The target is a protein adenylyltransferase: MATTYNVSYLRTKFSDKIKRILKKHESELREKCGIKEIGVFGSYMRGKEKKGSDIDILVEFYPDAGMDLITFVELEKYLSDLLGVKVDLVMKSALKPQIGKHILKGAVYI

The starting binder is an antibody Fv: VH: QVQLVQSGAEVKKPGASVKVSCKAFGYTFTDSNIHWVRQAPGQGLEWVGWINPEIGYTRYAQKFQGRVTMTRDTSISTAYMELSRLRSDDTAVYYCARGPSLSSNYIDSWGQGTMVTVSS VL: DIQMTQSPSSVSASVGDRVTIACQASQYIRKTLNWYQQRPGKAPQLLIYKASSLYSGVPSRFSGSGSGTDFTLTINSLQPEDFATYYCQQNYGLLATFGGGTKLEIK

Predicted structure:
């Protein structure tokens, strides 16, 4: 119980830190990059992340955002620096149908 | 009241470097990005780059990539811009500037400007 | 980098005139376009943000419009204090760019 609680507490604190940082910067990201929705998914949201694992961030852009590849790469780098962990940035529109259903159900949007 | 106070005028020779400082007052320094903008005498405004003072992330205009470095010291609420390998066409007033929050994509406060003169 | 083309480079007008200044982006920037006024010897001052939102304290004779790539600043009923240079500025993505400026001269 105590050992399980401590590990769960640490995983919860890390996930809460990630969400807090993203929430603090939410308006910046929406205004500057045309982001309609942004969320966290994958092992970090299930509390199963390993030390040094990438964090999976799901993003949806407005149809008229005009996002290019260079801006997308820089956004991923910016988010990695902001969160202090390597970010795998994933566009909602790039999800394969079968995998996409599971990711969308498990994502926590901010 | 928000205020940005810049270091004094500089005279430099070609090939040297200059480092301009910008001290912030009247707001939480890490809550807004700092932009650097220059204006050569009689010319228009030219964006140099920005820094997120919370994390130190920077982006520079392509023209300055490799010659400019933007840094900050959050303990004294101060941002810095260093421009290296100076040339005569770097002669300009250099402004620091900020918006009201990290989410803003506009500038509502400007420093007084720092004249940098590059002459042989 | 996104290029901003501002026109005209200068304009002469009389007090009471309506003046229109145009700004065009080299790619789609939604409404992330701002307008600044710079009087001689002064730092720029914000007029319009997000293409059409009037900044606090700016007279209502200033208005902005546009989206995407084409944007316009309009000054209705020009006043003597409007003699200045005007700049558009985009801040889309993680970069920013100013237009070349429009010098407004009062006849």
């Amino acid at each position: 119980m105590a050992t399980t609680y401590n590990v769960s507490y640490l995983r919860t604190k890390f996930s809460d830190k990630i969400k807090r940082i993203l929430k603090k910067h939410e308006s910046e990201l929406r205004e500057k990059c045309g982001i309609k929705e942004i969320g966290v998914f994958g092992s970090y949201m299930r509390g199963k992340e390993k030390k040094g694992s990438d964090i999976d961030i799901l993003v949806e852009f407005y149809p008229d955002a005009g996002m290019d590849l260079i801006t997308f790469v820089e956004l991923e780098k910016y988010l990695s620096d902001l969160l202090g962990v390597k970010v795998d940035l994933v566009m909602k529109s790039a999800l394969k149908p079968q995998i996409g259903k599971h990711i969308l159900k498990g994502a926590v949007y901010i | 009241q928000v205020q940005l106070v810049q270091s004094g005028a500089e005279v430099k020779k070609p090939g040297a470097s200059v480092k301009v400082s910008c001290k912030a007052f009247g707001y939480t320094f890490t809550d807004s990005n700092i932009h650097w903008v220059r204006q050569a005498p009689g010319q228009g405004l030219e964006w140099v780059g920005w820094i997120n003072p919370e994390i130190g992330y920077t982006r520079y205009a392509q023209k300055f990539q490799g010659r400019v470095t933007m840094t900050r010291d959050t303990s004294i609420s101060t941002a810095y811009m260093e421009l290296s390998r100076l040339r005569s066409d770097d002669t300009a007033v250099y402004y620091c500037a900020r918006g009201p929050s990290l989410s803003s994509n506009y500038i509502d406060s400007w420093g007084q400007g720092t004249m940098v003169t590059v002459s042989s | 980098d996104i290029q901003m083309t501002q026109s005209p480079s200068s304009v002469s007008a009389s007090v009471g005139d309506r003046v229109t200044i145009a700004c065009q982006a080299s790619q789609y920037i939604r409404k992330t376009l701002n307008w600044y006024q710079q009087r001689p010897g002064k730092a720029p001052q914000l007029l319009i943000y997000k293409a059409s939102s009037l900044y606090s304290g700016v007279p209502s004779r200033f208005s902005g419009s546009g989206s995407g790539t084409d944007f316009t600043l309009t000054i209705n009923s020009l006043q003597p204090e409007d003699f200045a240079t005007y700049y558009c500025q985009q801040n889309y993505g993680l970069l920013a760019t100013f237009g070349g400026g429009t010098k407004l001269e009062i006849k």

The site includes two helical stretches of the target, one running from K24 to C33 and the other from T71 to L82, along with loop residues G34, Y62 and D64 to M67. Numbering is sequential along each chain. Binder residues are marked VH or VL, and unmarked residues belong to the target. All structures here, and all verdicts on whether a mutation strengthens, weakens or maintains binding, come from computation rather than measurement. Each variant is built on and compared with the current lead, initially the starting Fv.

Q: What does VH I55L/S103K, spanning CDR-H2 and CDR-H3, do to binding?

A: It is predicted to be severely damaging and is dropped. In the lead, VH I55 rests against Y78, D81 and L82, and VH S103 against E28. The variant cannot be placed reliably on the target, and neither mutation can be blamed individually.

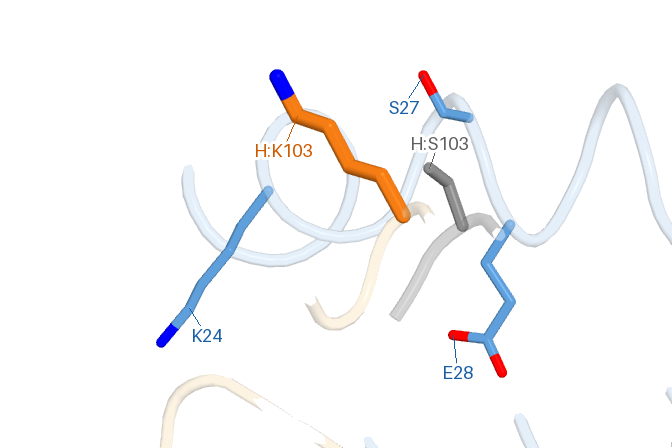
VH S103K is shown near K24, S27 and E28, with the old side chain gray, the new one orange and target residues blue. Here and below, any dashes link polar atoms that lie close in one sampled model; the text counts only contacts that most of the models share.

Q: How does VH I55T fare?

A: It is predicted to be tolerated, leaving the lead unchanged. Threonine keeps the contacts with D81 and L82 but loses Y78, while VH N105 gains a hydrogen bond to E31. Its branched shape may substitute adequately for isoleucine's.

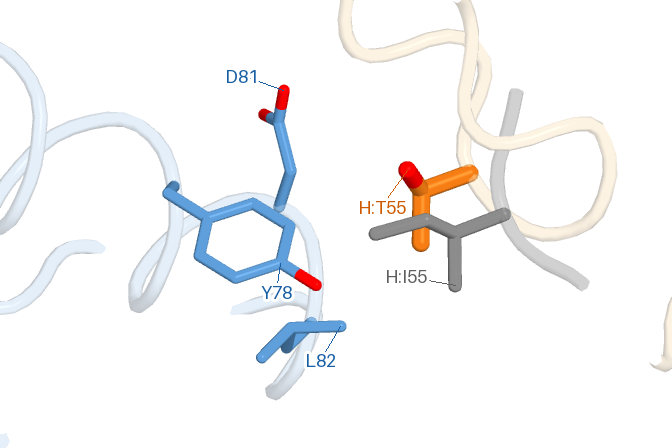
VH I55T is shown with Y78, D81 and L82.

Q: What follows from VL Y92N/L94V in CDR-L3?

A: This variant is predicted to bind much more weakly and is set aside. In the lead, VL Y92 touches A65 and hydrogen-bonds to its backbone, while VL L94 lies against E74 and Y78. Smaller side chains may cover these surfaces poorly, but the variant's placement is uncertain and the two effects cannot be separated.

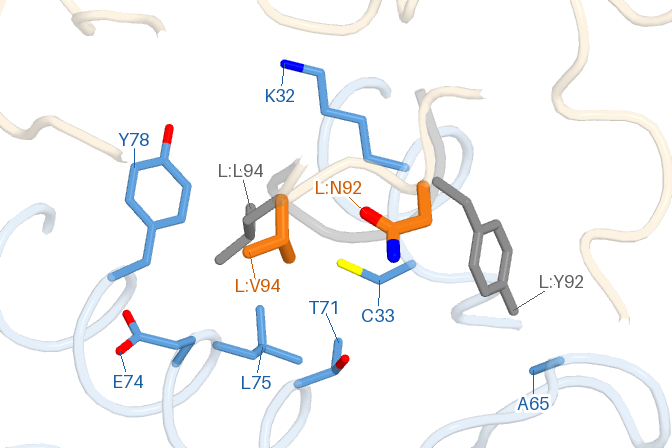
VL Y92N/L94V is overlaid on the earlier design's pose, with K32, C33, A65, T71, E74, L75 and Y78.

Q: What is the effect of VH S103H?

A: Predicted binding is about the same, so serine stays. Histidine trades the E28 contact for contacts with K24 and H25, including a hydrogen bond to the K24 backbone. The exchange appears roughly even.

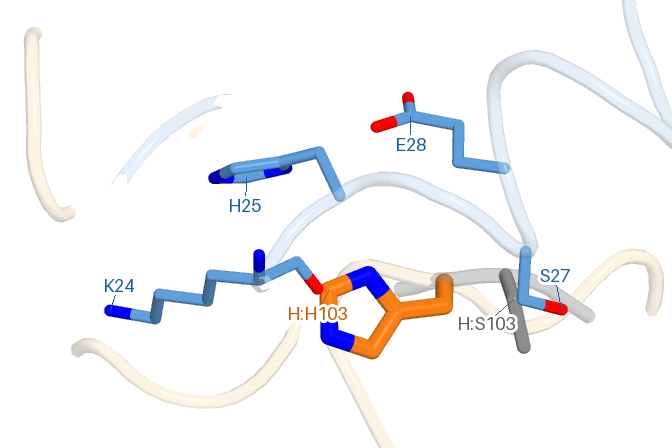
VH S103H is shown with K24, H25, S27 and E28.

Q: How does VH Y57N, in CDR-H2, compare with the lead?

A: It is predicted to be damaging and is not kept. Tyrosine hydrogen-bonds to E74 and lies against K77 and Y78. The variant has no dependable modelled complex, so what asparagine does there is unknown.

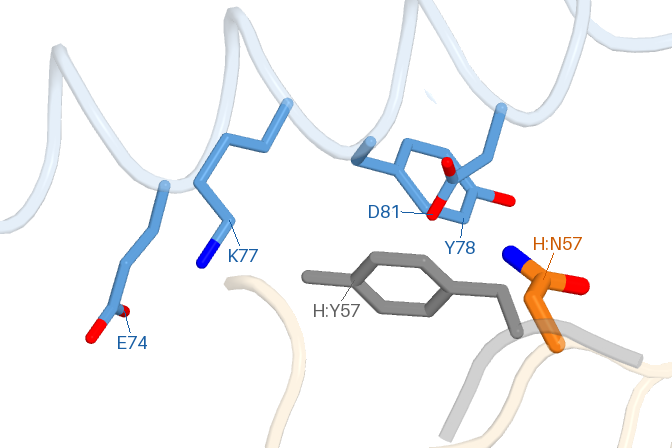
VH Y57N is shown with E74, K77, Y78 and D81.

Q: What happens with VH S103Y?

A: Weaker binding is predicted, and the lead stands. Serine touches E28, but tyrosine's contacts cannot be established. Since histidine is tolerated, the larger ring may exceed the available room.

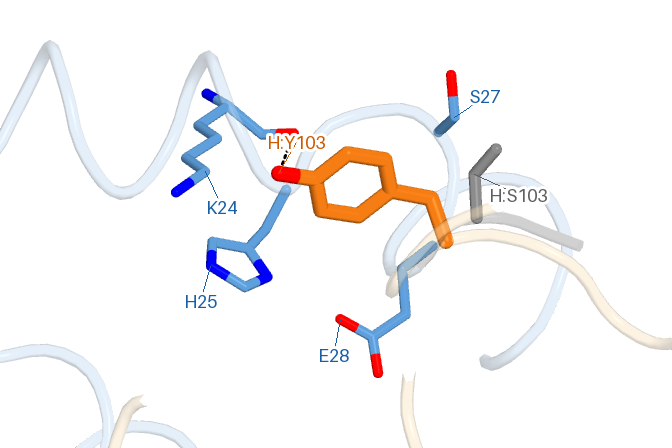
VH S103Y is shown beside K24, H25, S27 and E28.

Q: What does VL R30G do in CDR-L1?

A: It is predicted to be neutral and is not adopted. Arginine leans on Y62, whereas glycine makes no lasting target contact, suggesting that this interaction is dispensable here.

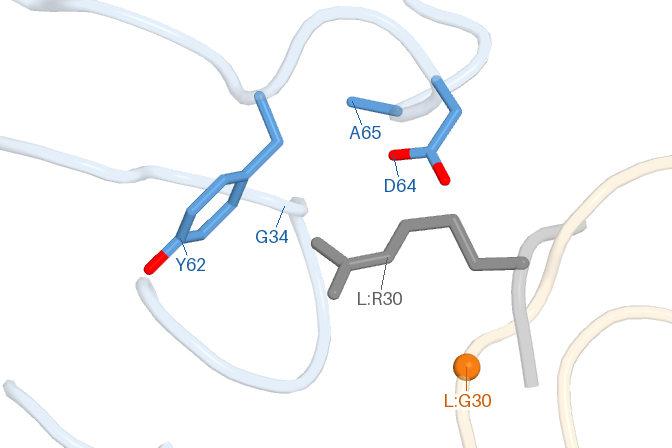
VL R30G is shown with G34, Y62, D64 and A65.

Q: And VL R30Y, at the same position?

A: This mutation is predicted to be damaging, so arginine remains. No trustworthy placement emerges. Losing the Y62 contact is an unlikely explanation, because glycine loses it too; a rigid, bulky ring may instead be hard to accommodate.

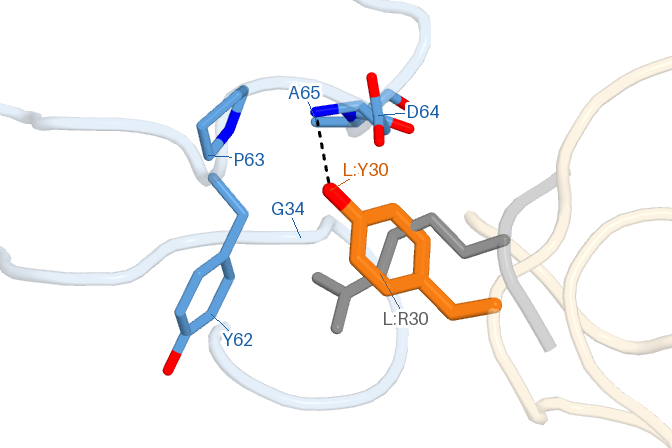
VL R30Y is shown with G34, Y62, P63, D64 and A65.

Q: How does VH I55Q affect binding?

A: The variant is predicted to bind more weakly and is discarded. Whether glutamine keeps isoleucine's contacts with Y78, D81 and L82 is unresolved. Polar threonine is tolerated, so glutamine's length or lack of beta branching may matter more than its polarity.

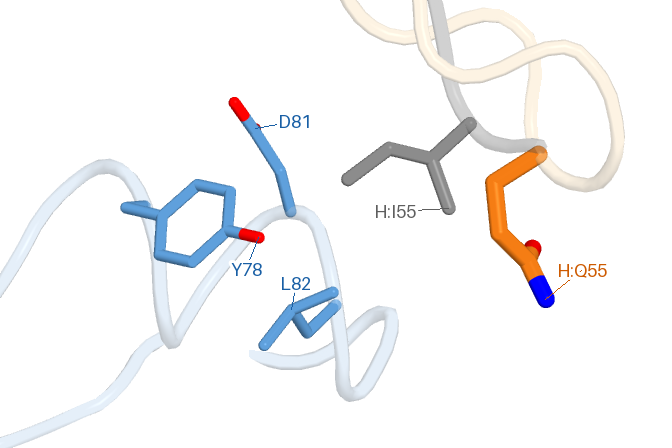
VH I55Q is shown beside Y78, D81 and L82.

Q: What comes of VH Y57A?

A: It is predicted to be tolerated, without displacing the lead. Alanine gives up the E74 hydrogen bond and the K77 contact, and touches Y78 and D81. Nearby, VH R59 shifts its packing from E74 to Y78 and gains a salt bridge with D81. This rearrangement may compensate in a way that asparagine does not allow.

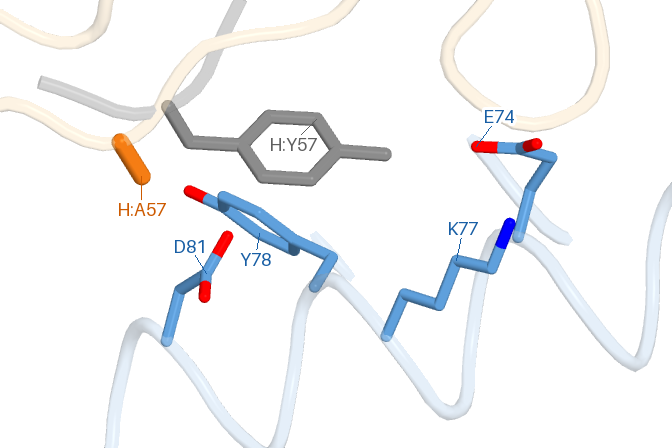
VH Y57A is shown beside E74, K77, Y78 and D81.

Q: How does VH L102P, in CDR-H3, fare?

A: It is predicted to be advantageous and becomes the current lead. Leucine touches H25, whereas proline meets K24. In addition, VH S103 reaches H25 and VH N105 hydrogen-bonds to E31. Proline restricts the backbone and may hold the loop in a shape that suits this helix.

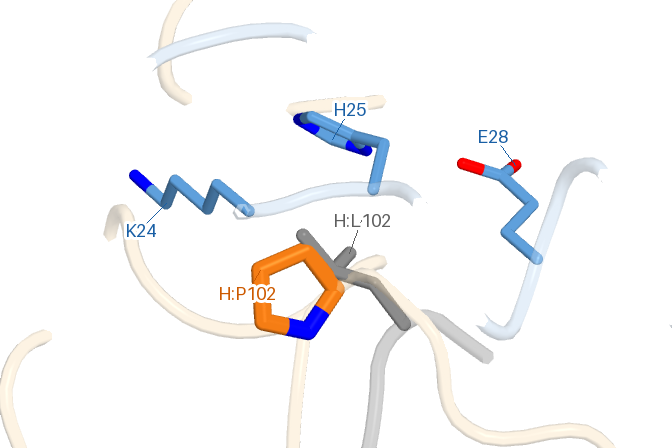
VH L102P is shown with K24, H25 and E28.

Q: What is the effect of VL G93L in CDR-L3?

A: Tighter binding is predicted, and the mutation is carried forward. Leucine preserves glycine's backbone-to-backbone hydrogen bond with K32 and adds contacts with C33 and T71, plausibly filling empty space with nonpolar surface. Hydrogen bonds also form from the VH S104 backbone to K32 and from VL Q27 to the G66 backbone. These gains apparently outweigh losing the VH E54 salt bridge to K24 and the contacts of VH P102 with K24 and VH S103 with H25.

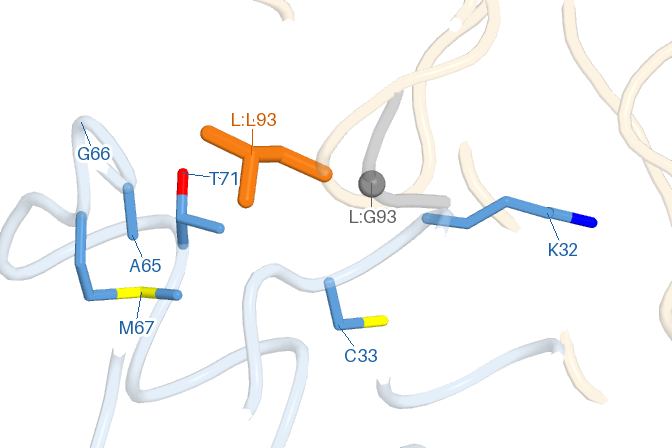
VL G93L is shown with K32, C33, A65, G66, M67 and T71.

Q: What happens with VH N52Y/VL Y28S, in CDR-H2 and CDR-L1?

A: The pair is predicted to be advantageous, and both enter the lead. VH N52 only grazes Y78, while the larger tyrosine settles against H25. VL S28 keeps its predecessor's D64 contact and hydrogen-bonds to that residue's backbone, and VL R30 gains a salt bridge with D64. Some contacts disappear, including that of VH W50 with Y78. Either mutation, or both, could account for the gain.

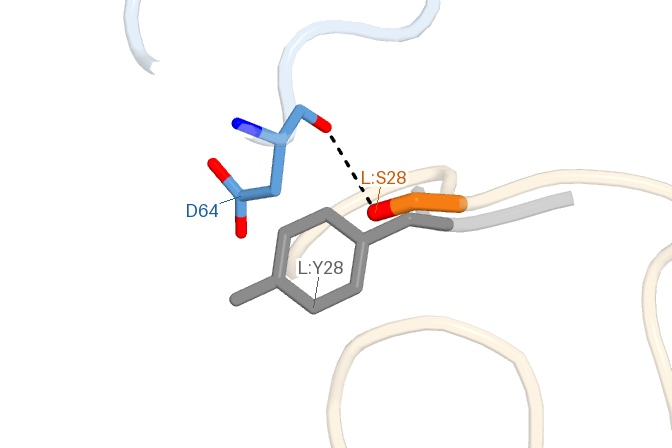
VL Y28S is shown with D64.

Q: What does VH G99D do in CDR-H3?

A: It is predicted to be tolerated but no better, so glycine stays. Glycine has no consistent target contact, whereas aspartate forms a salt bridge with K32. However, the backbone hydrogen bond that VH P102 makes to K32 in the current lead is lost, perhaps cancelling the benefit.

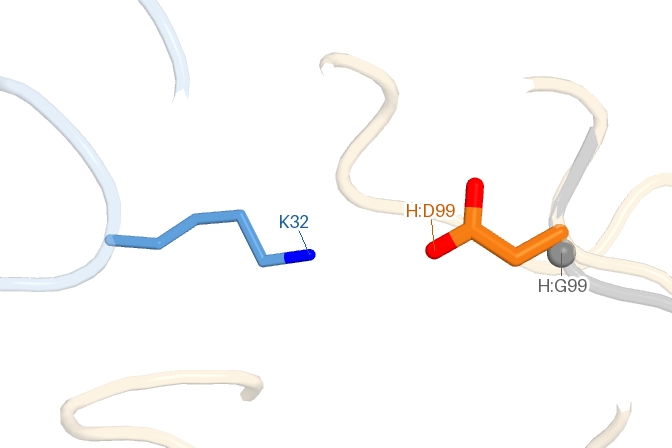
VH G99D is shown with K32.

Q: How does VL N91S, in CDR-L3, compare?

A: It is predicted to bind more weakly and is rejected. Both asparagine and serine merely brush K32, so the local contacts do not explain the result. Elsewhere, VL Q27 loses its hydrogen bond to G66, although VH W50 and VL L94 pick up contacts with Y78 and C33, respectively.

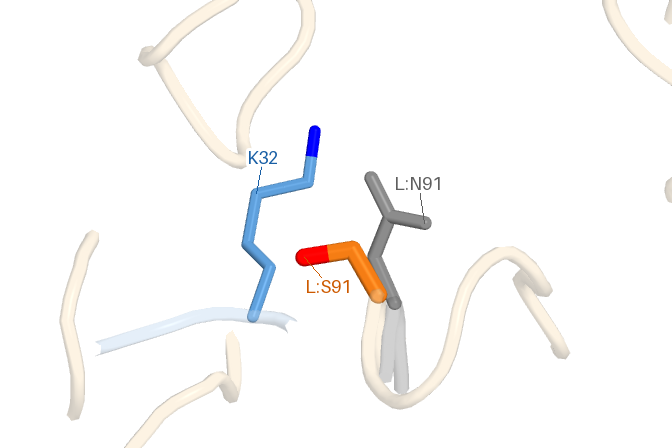
VL N91S is shown beside K32.

Q: What follows from VH P102L, which restores the starting residue?

A: The reversion is predicted to be damaging, and proline is retained. Both residues touch H25 and make a backbone hydrogen bond to K32 in this setting. Such similar contacts fit the idea that proline helps through loop rigidity.

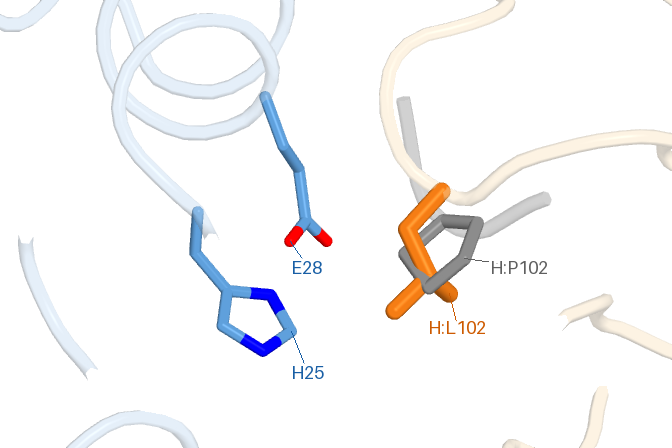
VH P102L is shown with H25 and E28.

Q: What is the effect of VH N105T/VL N91S, in CDR-H3 and CDR-L3?

A: Binding is predicted to weaken, so neither is kept. VH T105 lies against K32 as asparagine does, and VL position 91 still only skims it. VH Y52 gains a hydrogen bond to H25, while VH P102 loses its bond to K32. VL N91S is unfavorable alone, so threonine's own effect is unclear.

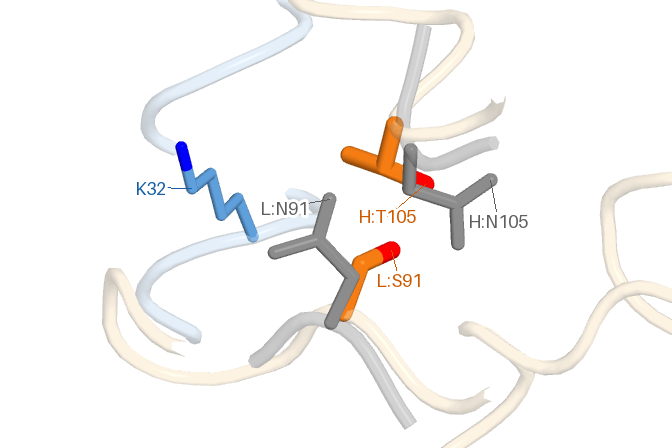
VH N105T/VL N91S is shown with K32.

The best design overall carries VH N52Y/L102P and VL Y28S/G93L: VH: QVQLVQSGAEVKKPGASVKVSCKAFGYTFTDSNIHWVRQAPGQGLEWVGWIYPEIGYTRYAQKFQGRVTMTRDTSISTAYMELSRLRSDDTAVYYCARGPSPSSNYIDSWGQGTMVTVSS VL: DIQMTQSPSSVSASVGDRVTIACQASQSIRKTLNWYQQRPGKAPQLLIYKASSLYSGVPSRFSGSGSGTDFTLTINSLQPEDFATYYCQQNYLLLATFGGGTKLEIK

It is predicted to bind far more tightly than the starting Fv, with moderate confidence in its modelled interface.

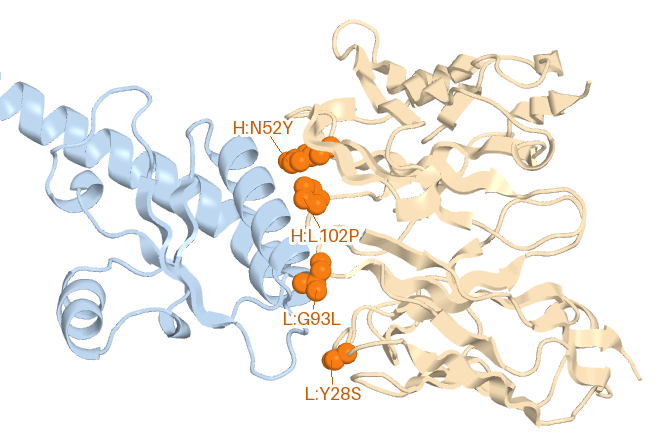
The whole final complex is shown with the target pale blue, the binder pale orange and side chains that differ from the start as orange spheres.

The predictions favor a binder that surrounds K32 with backbone hydrogen bonds, from VH P102, VH S104 and VL L93. The clearest preferences are for rigid proline at VH 102 and for nonpolar leucine at VL 93, reaching C33 and T71. An aromatic ring at VH 52 against H25 and a small polar residue at VL 28 beside D64 are supported only as a pair.

Along the other helix, the predictions favor a compact, beta-branched side chain at VH 55 and accept tyrosine or alanine at VH 57, with positively charged VH R59 meeting the acidic surface. They also favor retaining VL N91 and, taken together, VL Y92 and VL L94. They disfavor glutamine at VH 55, asparagine at VH 57, tyrosine at VH 103 or VL 30, and the combination VH I55L/S103K.